The target is a DUF4469 domain-containing protein from Bacteroidota.

Target sequence: METMKKSSRAQFLEIVNAHLSLRDQAKKFDPAMVKVATGIKEGRLQLADAAYYSIKFAGNKANIDMFETQDAKETGITNVTQAKLQKDRLFLCNRIILLAAEIEGDLPGSDSELKRLIKQTNFDSIKKVGGLQNGVFSLIANKKIIIDERPMQEFATDGNTTINLGTYFLESPRFIRDDEEFEFNIELGDDAPDNALIKVVLAGTVTVPA

Starting minibinder sequence: SEENDKAYYMLMYAHFKESWEDNDGDEDVIDLFIDYFDEKELKEFLKIVKENSSSIYDLFLELKEKR

Predicted starting complex, target first:
């Protein structure tokens, strides 16, 4: 140990400790969230309905990631690019819709054939695709587990005139931030049928320029 | 406008509630929200807190009084 006056090293550690404390406070009171709320108050932003969706082939898979970093927005497949929301959007997710389908006939031999079939597919209750109800799902956003391995059977619901088929309402709505990867993961007990398709929709409210 | 103000306080409450749950009910979360608002704003914010949780509302009042 060198001379024991308050050295540059000791001053550096004090600065680092103060910085860590400020980061800890930011986890409890987030200036970015406050900035968005202020934009609403001042009329620079407004709230709009939002639904972010993805459709995946689940055939012979026991683990399905519904939003992947290689994904590119393509109408009829997904409206989410690279598993991220568009920059300058704050999404408040309050419900999730999950549906399934089975490809009729021969399985597609190429990605372009699969996408064409997906675009023509009508999606229905997961009850109609074997084994899906017995799996679990998770939602990870903002580097946190938002939903931790809940039963897929929560999506085995009937729709009505006001609630879409296959809807699960979050107990508390959760924010999903822009420009950070989020995940919706499905884990099944056994591989899904070889012709299975899964569609997920994260629905709620998003901030947009006024 | 009144509509913009209402949406503002609702978003601030959603932020509070998410933070409160993510930090296991750490009272520092309440202190930081008290510190952010002026007195008029805090009164409006606390109306929404009271509508959603009387126990959290009471805790807000307790911690505000200690200041």
């Amino acid at each position: 140990m060198e001379t024991m006056k308050k050295s540059s090293r000791a001053q550096f550690l004090e600065i680092v400790n103060a910085h860590l404390s400020l980061r800890d406070q930011a986890k409890k009171f987030d200036p970015a969230m406050v900035k968005v709320a202020t934009g609403i108050k001042e009329g620079r932003l407004q709230l709009a309905d939002a639904a972010y969706y993805s459709i995946k082939f689940a055939g012979n898979k026991a683990n399905i990631d519904m939003f992947e970093t290689q994904d590119a927005k393509e109408t009829g497949i997904t409206n989410v690019t690279q598993a991220k929301l568009q920059k300058d959007r704050l999404f408040l997710c309050n419900r999730i819709i999950l549906l399934a389908a089975e490809i009729e006939g021969d399985l597609p031999g190429s990605d372009s054939e699969l996408k064409r079939l997906i675009k023509q597919t009508n999606f229905d209750s997961i009850k109609k695709v074997g084994g899906l109800q017995n799996g679990v799902f998770s939602l990870i956003a903002n580097k946190k587990i938002i939903i931790d391995e809940r039963p897929m059977q929560e999506f085995a619901t009937d729709g009505n005139t006001t609630i879409n088929l296959g809807t699960y309402f979050l107990e508390s709505p959760r924010f999903i931030r822009d420009d950070e990867e989020f995940e919706f993961n499905i884990e099944l007990g056994d591989d899904a049928p070889d012709n299975a398709l899964i569609k997920v929709v994260l629905a709620g409210t998003v901030t947009v320029p006024a | 406008s009144e509509e913009n103000d209402k949406a503002y306080y609702m978003l601030m409450y959603a932020h509070f509630k998410e933070s409160w749950e993510d930090n296991d009910g750490d009272e520092d979360v309440i202190d930081l929200f008290i510190d952010y608002f002026d007195e008029k704003e805090l009164k409006e914010f606390l109306k929404i807190v009271k509508e959603n949780s009387s126990s959290i509302y009471d805790l807000f009042l307790e911690l505000k009084e200690k200041r």

All structures and binding outcomes here are computed predictions, not measurements.

## Trial 1: F33I

The first replacement is F33I, in the binder's second helix, where the phenylalanine rests against the target's F29. The variant is predicted to bind much more weakly, and no reliable pose emerges. A short, branched side chain probably cannot fill the space of the flat ring. The starting design remains the incumbent, the best so far.

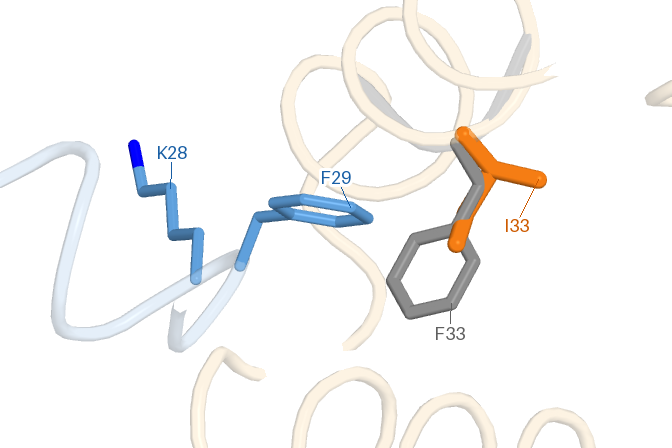
F33I overlaid on the incumbent's pose by target K28 and F29, with the old side chain gray, the new orange and target residues blue. Dashes in these pictures mark polar contacts in a single prediction; only those that persist from model to model count as bonds in the text.

## Trial 2: V29F

Binder V29, also in helix 2, lies against the target's K28. With V29F, predicted binding is far weaker and the model cannot place the binder with confidence. The ring may be too bulky for this spot, and the valine stays.

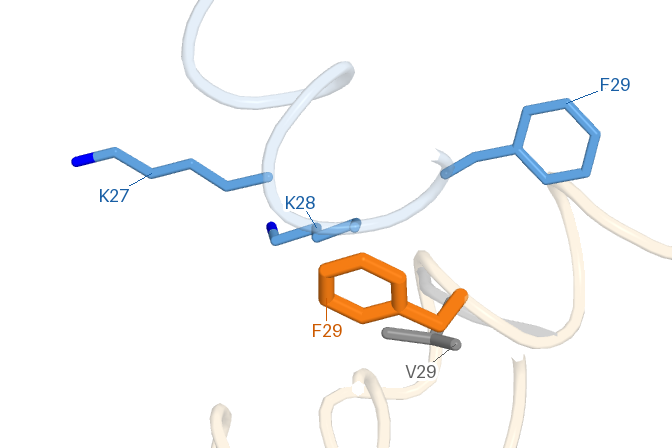
V29F overlaid on the incumbent's pose near target K28 and F29.

## Trial 3: L11Y

In helix 1, L11Y replaces a leucine that touches the target's A37, I40 and F175. This design is predicted to bind more tightly and becomes the incumbent. The tyrosine gives up A37, keeps I40 and F175, and reaches target L47, L92 and T207. Binder A14 also meets target L92, and binder K17 hydrogen-bonds to target S172, although binder M12 loses target F29. The larger ring likely covers a mostly hydrophobic patch beyond the leucine's reach.

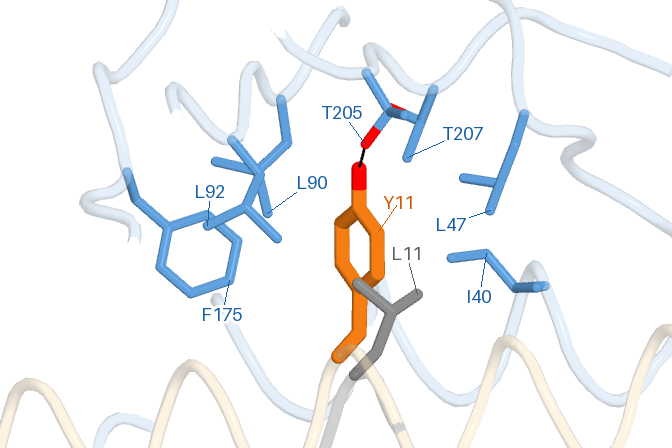
L11Y among target I40, L47, L92, F175 and T207.

## Trial 4: E18R

Binder E18, in helix 1, forms a salt bridge with the target's R174 and packs against R174 and F175. E18R reverses its charge. Much weaker binding is predicted, with no trustworthy pose, so the replacement is dropped. A long, positive side chain is plausibly both crowded and repelled beside R174.

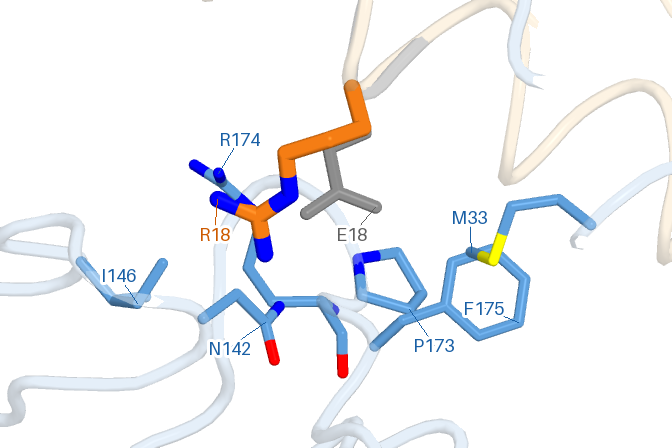
E18R overlaid on the incumbent's pose near target R174 and F175.

## Trial 5: F33M

F33M returns to the binder ring that contacts target F29. The variant is predicted to bind more weakly, and the incumbent stands. Methionine still touches F29, but a flexible chain probably matches that aromatic surface less well than a rigid ring.

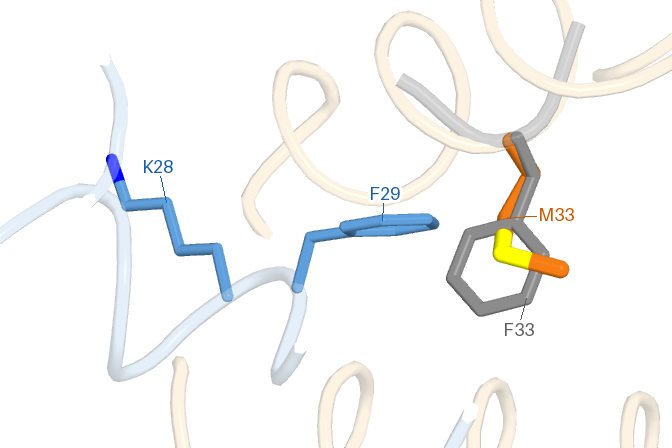
F33M beside target K28 and F29.

## Trial 6: Y36R

On helix 2, binder Y36 covers the target's F29 and V34. Y36R is predicted to bind far more weakly, leaving no dependable pose, and is discarded. The likely cost is trading an aromatic ring for a charge on a hydrophobic surface.

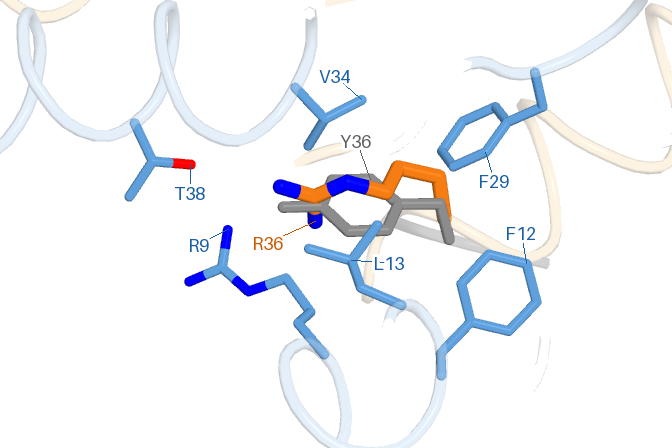
Y36R overlaid on the incumbent's pose near target F29 and V34.

## Trial 7: E18Q

E18Q removes the charge from the binder glutamate that pairs with target R174 and touches F175. Predicted binding is about the same, so the incumbent is kept. Glutamine packs against both residues and hydrogen-bonds to R174 and the F175 backbone, while binder Y11 picks up target V36. A neutral hydrogen bond can apparently stand in for the salt bridge.

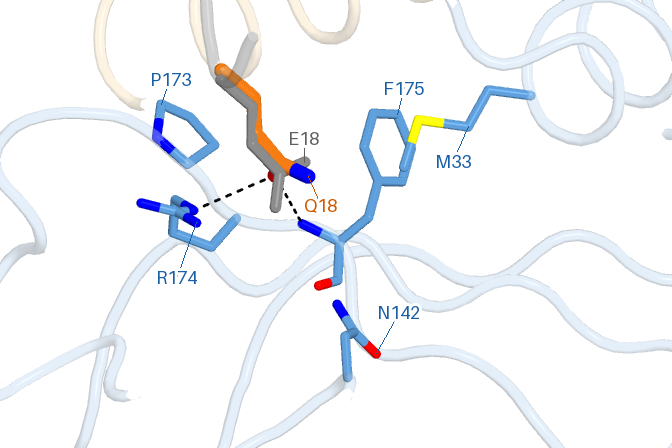
E18Q beside target R174 and F175.

## Trial 8: F33Y

F33Y adds a hydroxyl to the binder ring lying against target F29. The design is predicted to bind much more weakly, with no convincing pose, and is set aside. The hydroxyl may lack room or a hydrogen-bonding partner. Taken with isoleucine and methionine, this suggests a site closely fitted to phenylalanine.

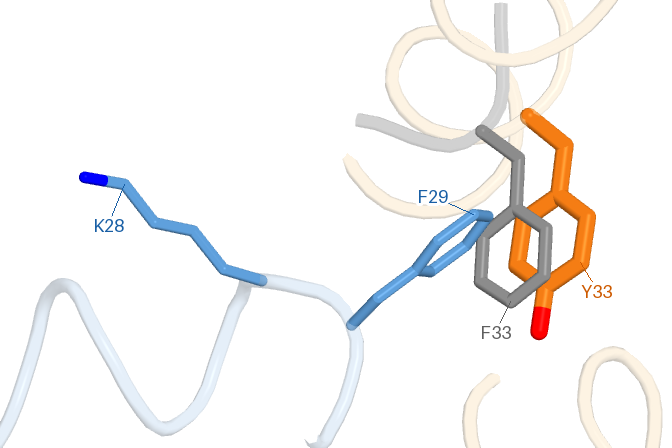
F33Y beside target K28 and F29.

## Trial 9: D28E

Binder D28, in helix 2, makes a salt bridge with the target's K28, and D28E lengthens it by one carbon. The prediction is essentially unchanged, and the aspartate stays. Glutamate keeps the bridge and also packs against the lysine, while binder M12 regains target F29. The flexible lysine can presumably meet an acid of either length.

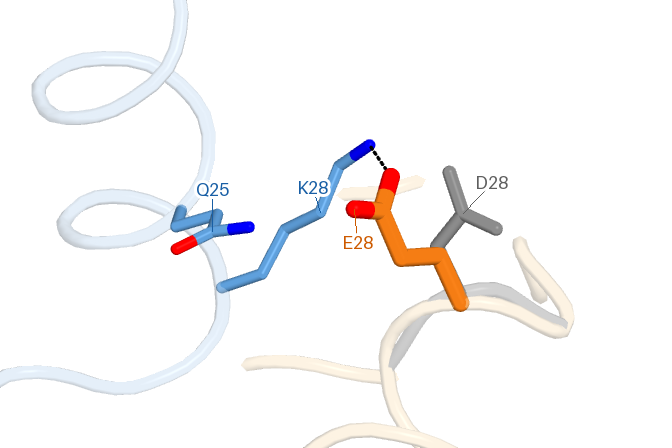
D28E near target Q25 and K28.

## Trial 10: E41D

In helix 3, E41D shortens the binder acid that forms a salt bridge with target K41. This variant is predicted to bind about as tightly as the incumbent and is not adopted. The bridge survives, suggesting that length matters little here too.

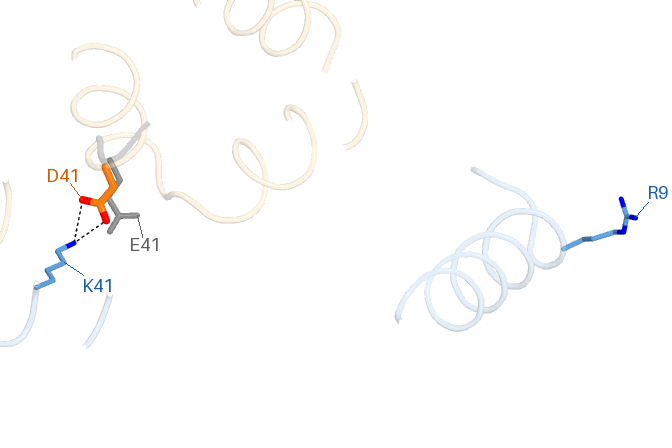
E41D near target R9 and K41.

## Trial 11: E18N

With E18N, the binder glutamate that bridges to target R174 and touches F175 becomes a shorter, neutral amide. The result is predicted to bind more tightly and takes over as incumbent. Asparagine packs on and hydrogen-bonds to R174, and also bonds to the backbone of target P173 and F175. Binder E21 gains a salt bridge with R174, while binder D22 trades its bridge to target K144 for packing. Since glutamine brings no gain, the benefit probably comes from the shorter reach, which sets the amide against the target backbone.

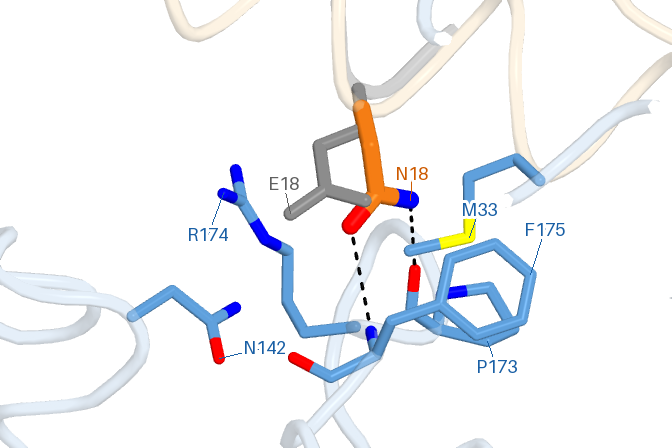
E18N beside target P173, R174 and F175.

## Trial 12: H15I

Binder H15, in helix 1, touches the target's F29, D30 and M33 and hydrogen-bonds to the D30 backbone. For H15I, tighter binding is predicted, making it the new incumbent. Isoleucine gives up F29 and D30 and nestles against target M33, V34 and F175. Binder A7 now meets target L47, and binder Y11 hydrogen-bonds to the backbone of target T205. Hydrophobic packing here seems to be worth more than the lost hydrogen bond.

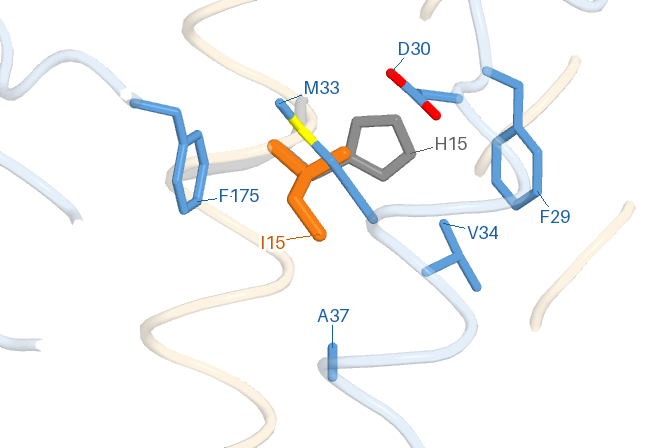
H15I among target F29, D30, M33, V34 and F175.

## Trial 13: N4F

Near the start of helix 1, N4F replaces an asparagine that leans on target K41. The variant is predicted to bind far more weakly and cannot be placed reliably, so N4 stays. A large nonpolar ring may fit poorly at this charged edge, though the one known contact hardly explains so large a loss.

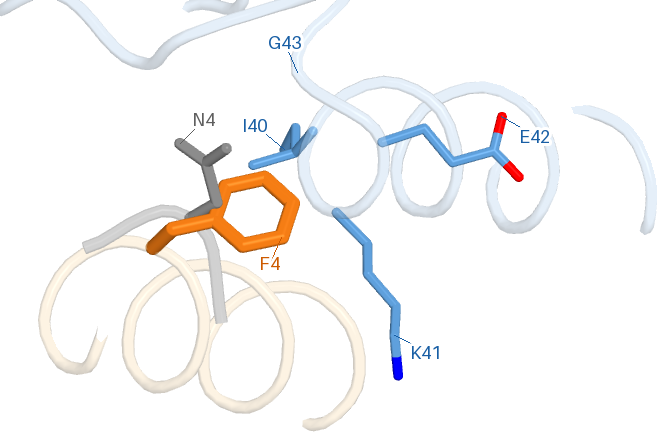
N4F overlaid on the incumbent's pose near target K41 and E42.

## Trial 14: E41M

E41M takes the charge off the helix 3 residue paired with target K41. Predicted binding holds roughly steady, and the incumbent remains. Methionine packs against the lysine, so either the salt bridge contributes little or the packing makes up for it.

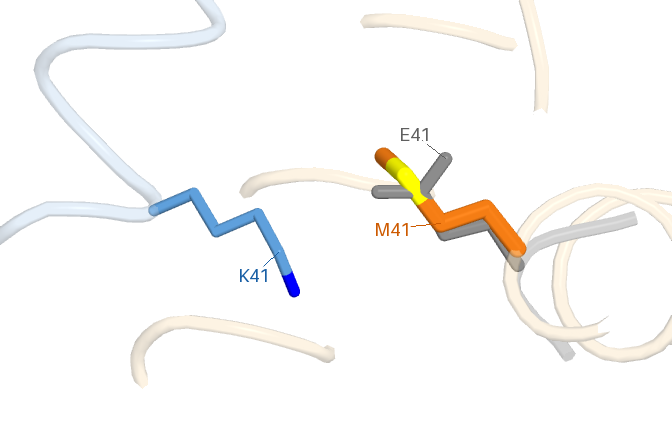
E41M beside target K41.

## Trial 15: M12Q

Binder M12, in helix 1, sits against the target's V34 and A37. M12Q is predicted to bind much more weakly, without a credible pose, and is rejected. Glutamine is similar in length, so the probable trouble is a polar amide facing side chains that offer it no hydrogen bonds.

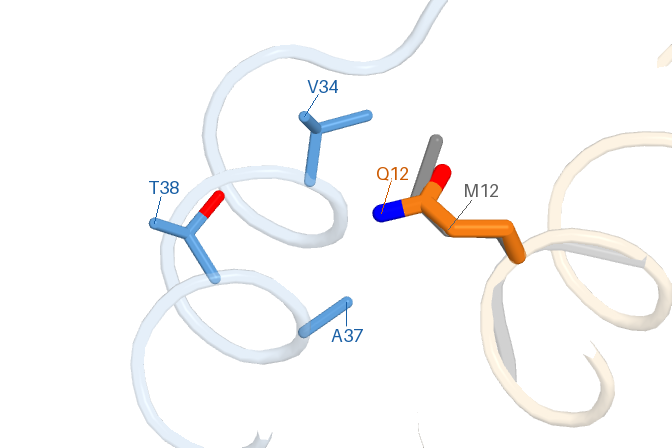
M12Q overlaid on the incumbent's pose by target V34, A37 and T38.

## Trial 16: Y8K

Y8K replaces the helix 1 tyrosine lying across target A37, T38 and K41. Far weaker binding is predicted and the pose becomes uncertain, so the tyrosine is retained. Lysine likely loses the ring's broad packing while bringing a positive charge close to K41.

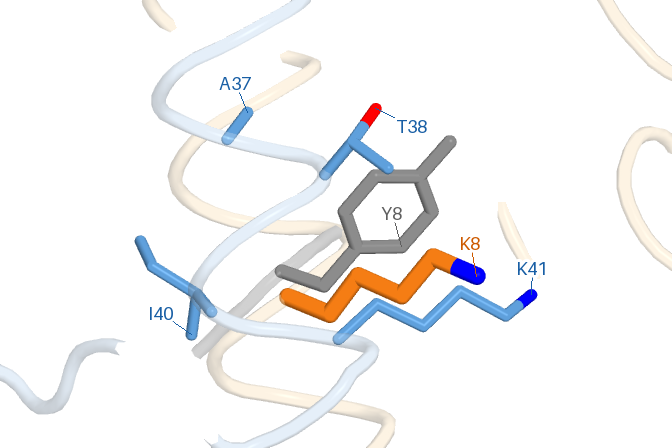
Y8K overlaid on the incumbent's pose by target A37, T38 and K41.

## Trial 17: D5L

Binder D5, in helix 1, only grazes target K41. D5L leaves predicted binding much as it is and is not carried forward. Leucine is just as distant from the lysine, and binder N4 loses its contact with it. Position 5 appears too peripheral to matter much.

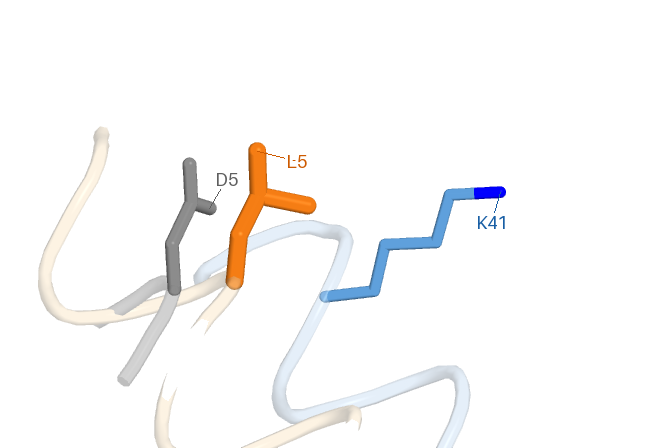
D5L near target K41.

## Trial 18: N18W

Binder N18 packs against target R174 and F175 and hydrogen-bonds to R174 and the backbone of P173 and F175. With N18W, the design is predicted to bind much more weakly, no confident placement is found, and the incumbent holds. Tryptophan is probably too large and cannot reproduce the amide's hydrogen bonds.

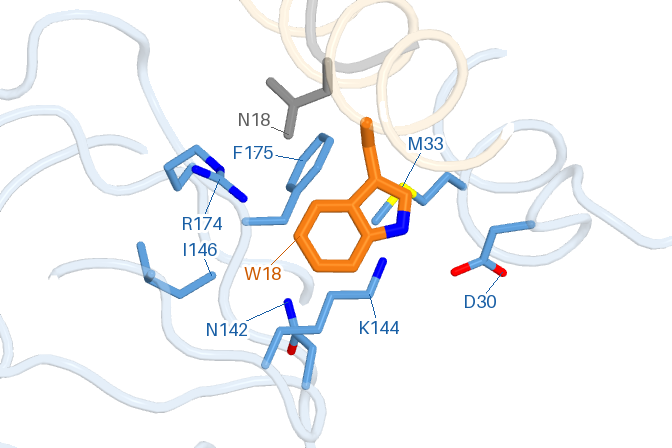
N18W near target M33, R174 and F175.

## The resulting design

The best design carries L11Y, H15I and E18N. It is predicted to bind far more tightly than the starting design, and its interface is modelled with confidence.

Final sequence: SEENDKAYYMYMYAIFKNSWEDNDGDEDVIDLFIDYFDEKELKEFLKIVKENSSSIYDLFLELKEKR

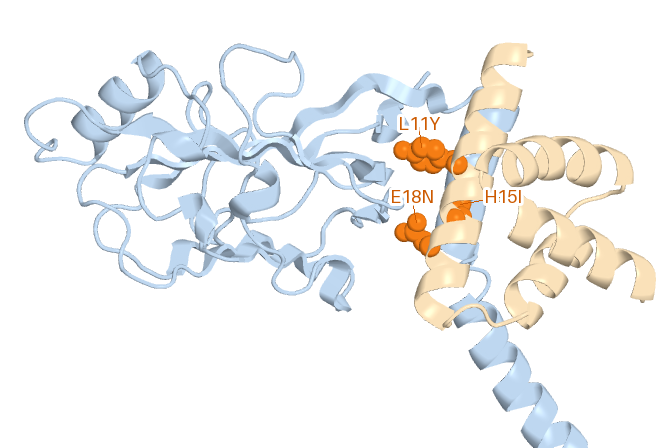
The final complex, with the target pale blue, the binder pale orange and the changed side chains as orange spheres.

## What this target wants

The predictions favor a largely hydrophobic face on binder helix 1. Tyrosine at position 11 reaches target I40, L47, L90, L92 and F175, and in the final model hydrogen-bonds to T205 and the L90 backbone. Isoleucine at 15 fills the space by target M33, V34 and F175, while Y8 and M12 cover the target helix around A37. On helix 2, the favored residues are phenylalanine at 33 and tyrosine at 36, both against target F29, and the compact valine at 29 against target K28.

Position 18 is best served by a short, neutral amide that bonds to the target backbone around R174, with binder E21 and D22 supplying the salt bridges to that arginine. The edge is more forgiving: either acid suits binder position 28, and positions 5 and 41 tolerate the replacements tried without predicted gain.

The predictions argue against positive charges in place of the rings at binder positions 8 and 36, a polar amide at 12, bulky aromatics at 4, 18 and 29, arginine at 18, and even modest departures from phenylalanine at 33.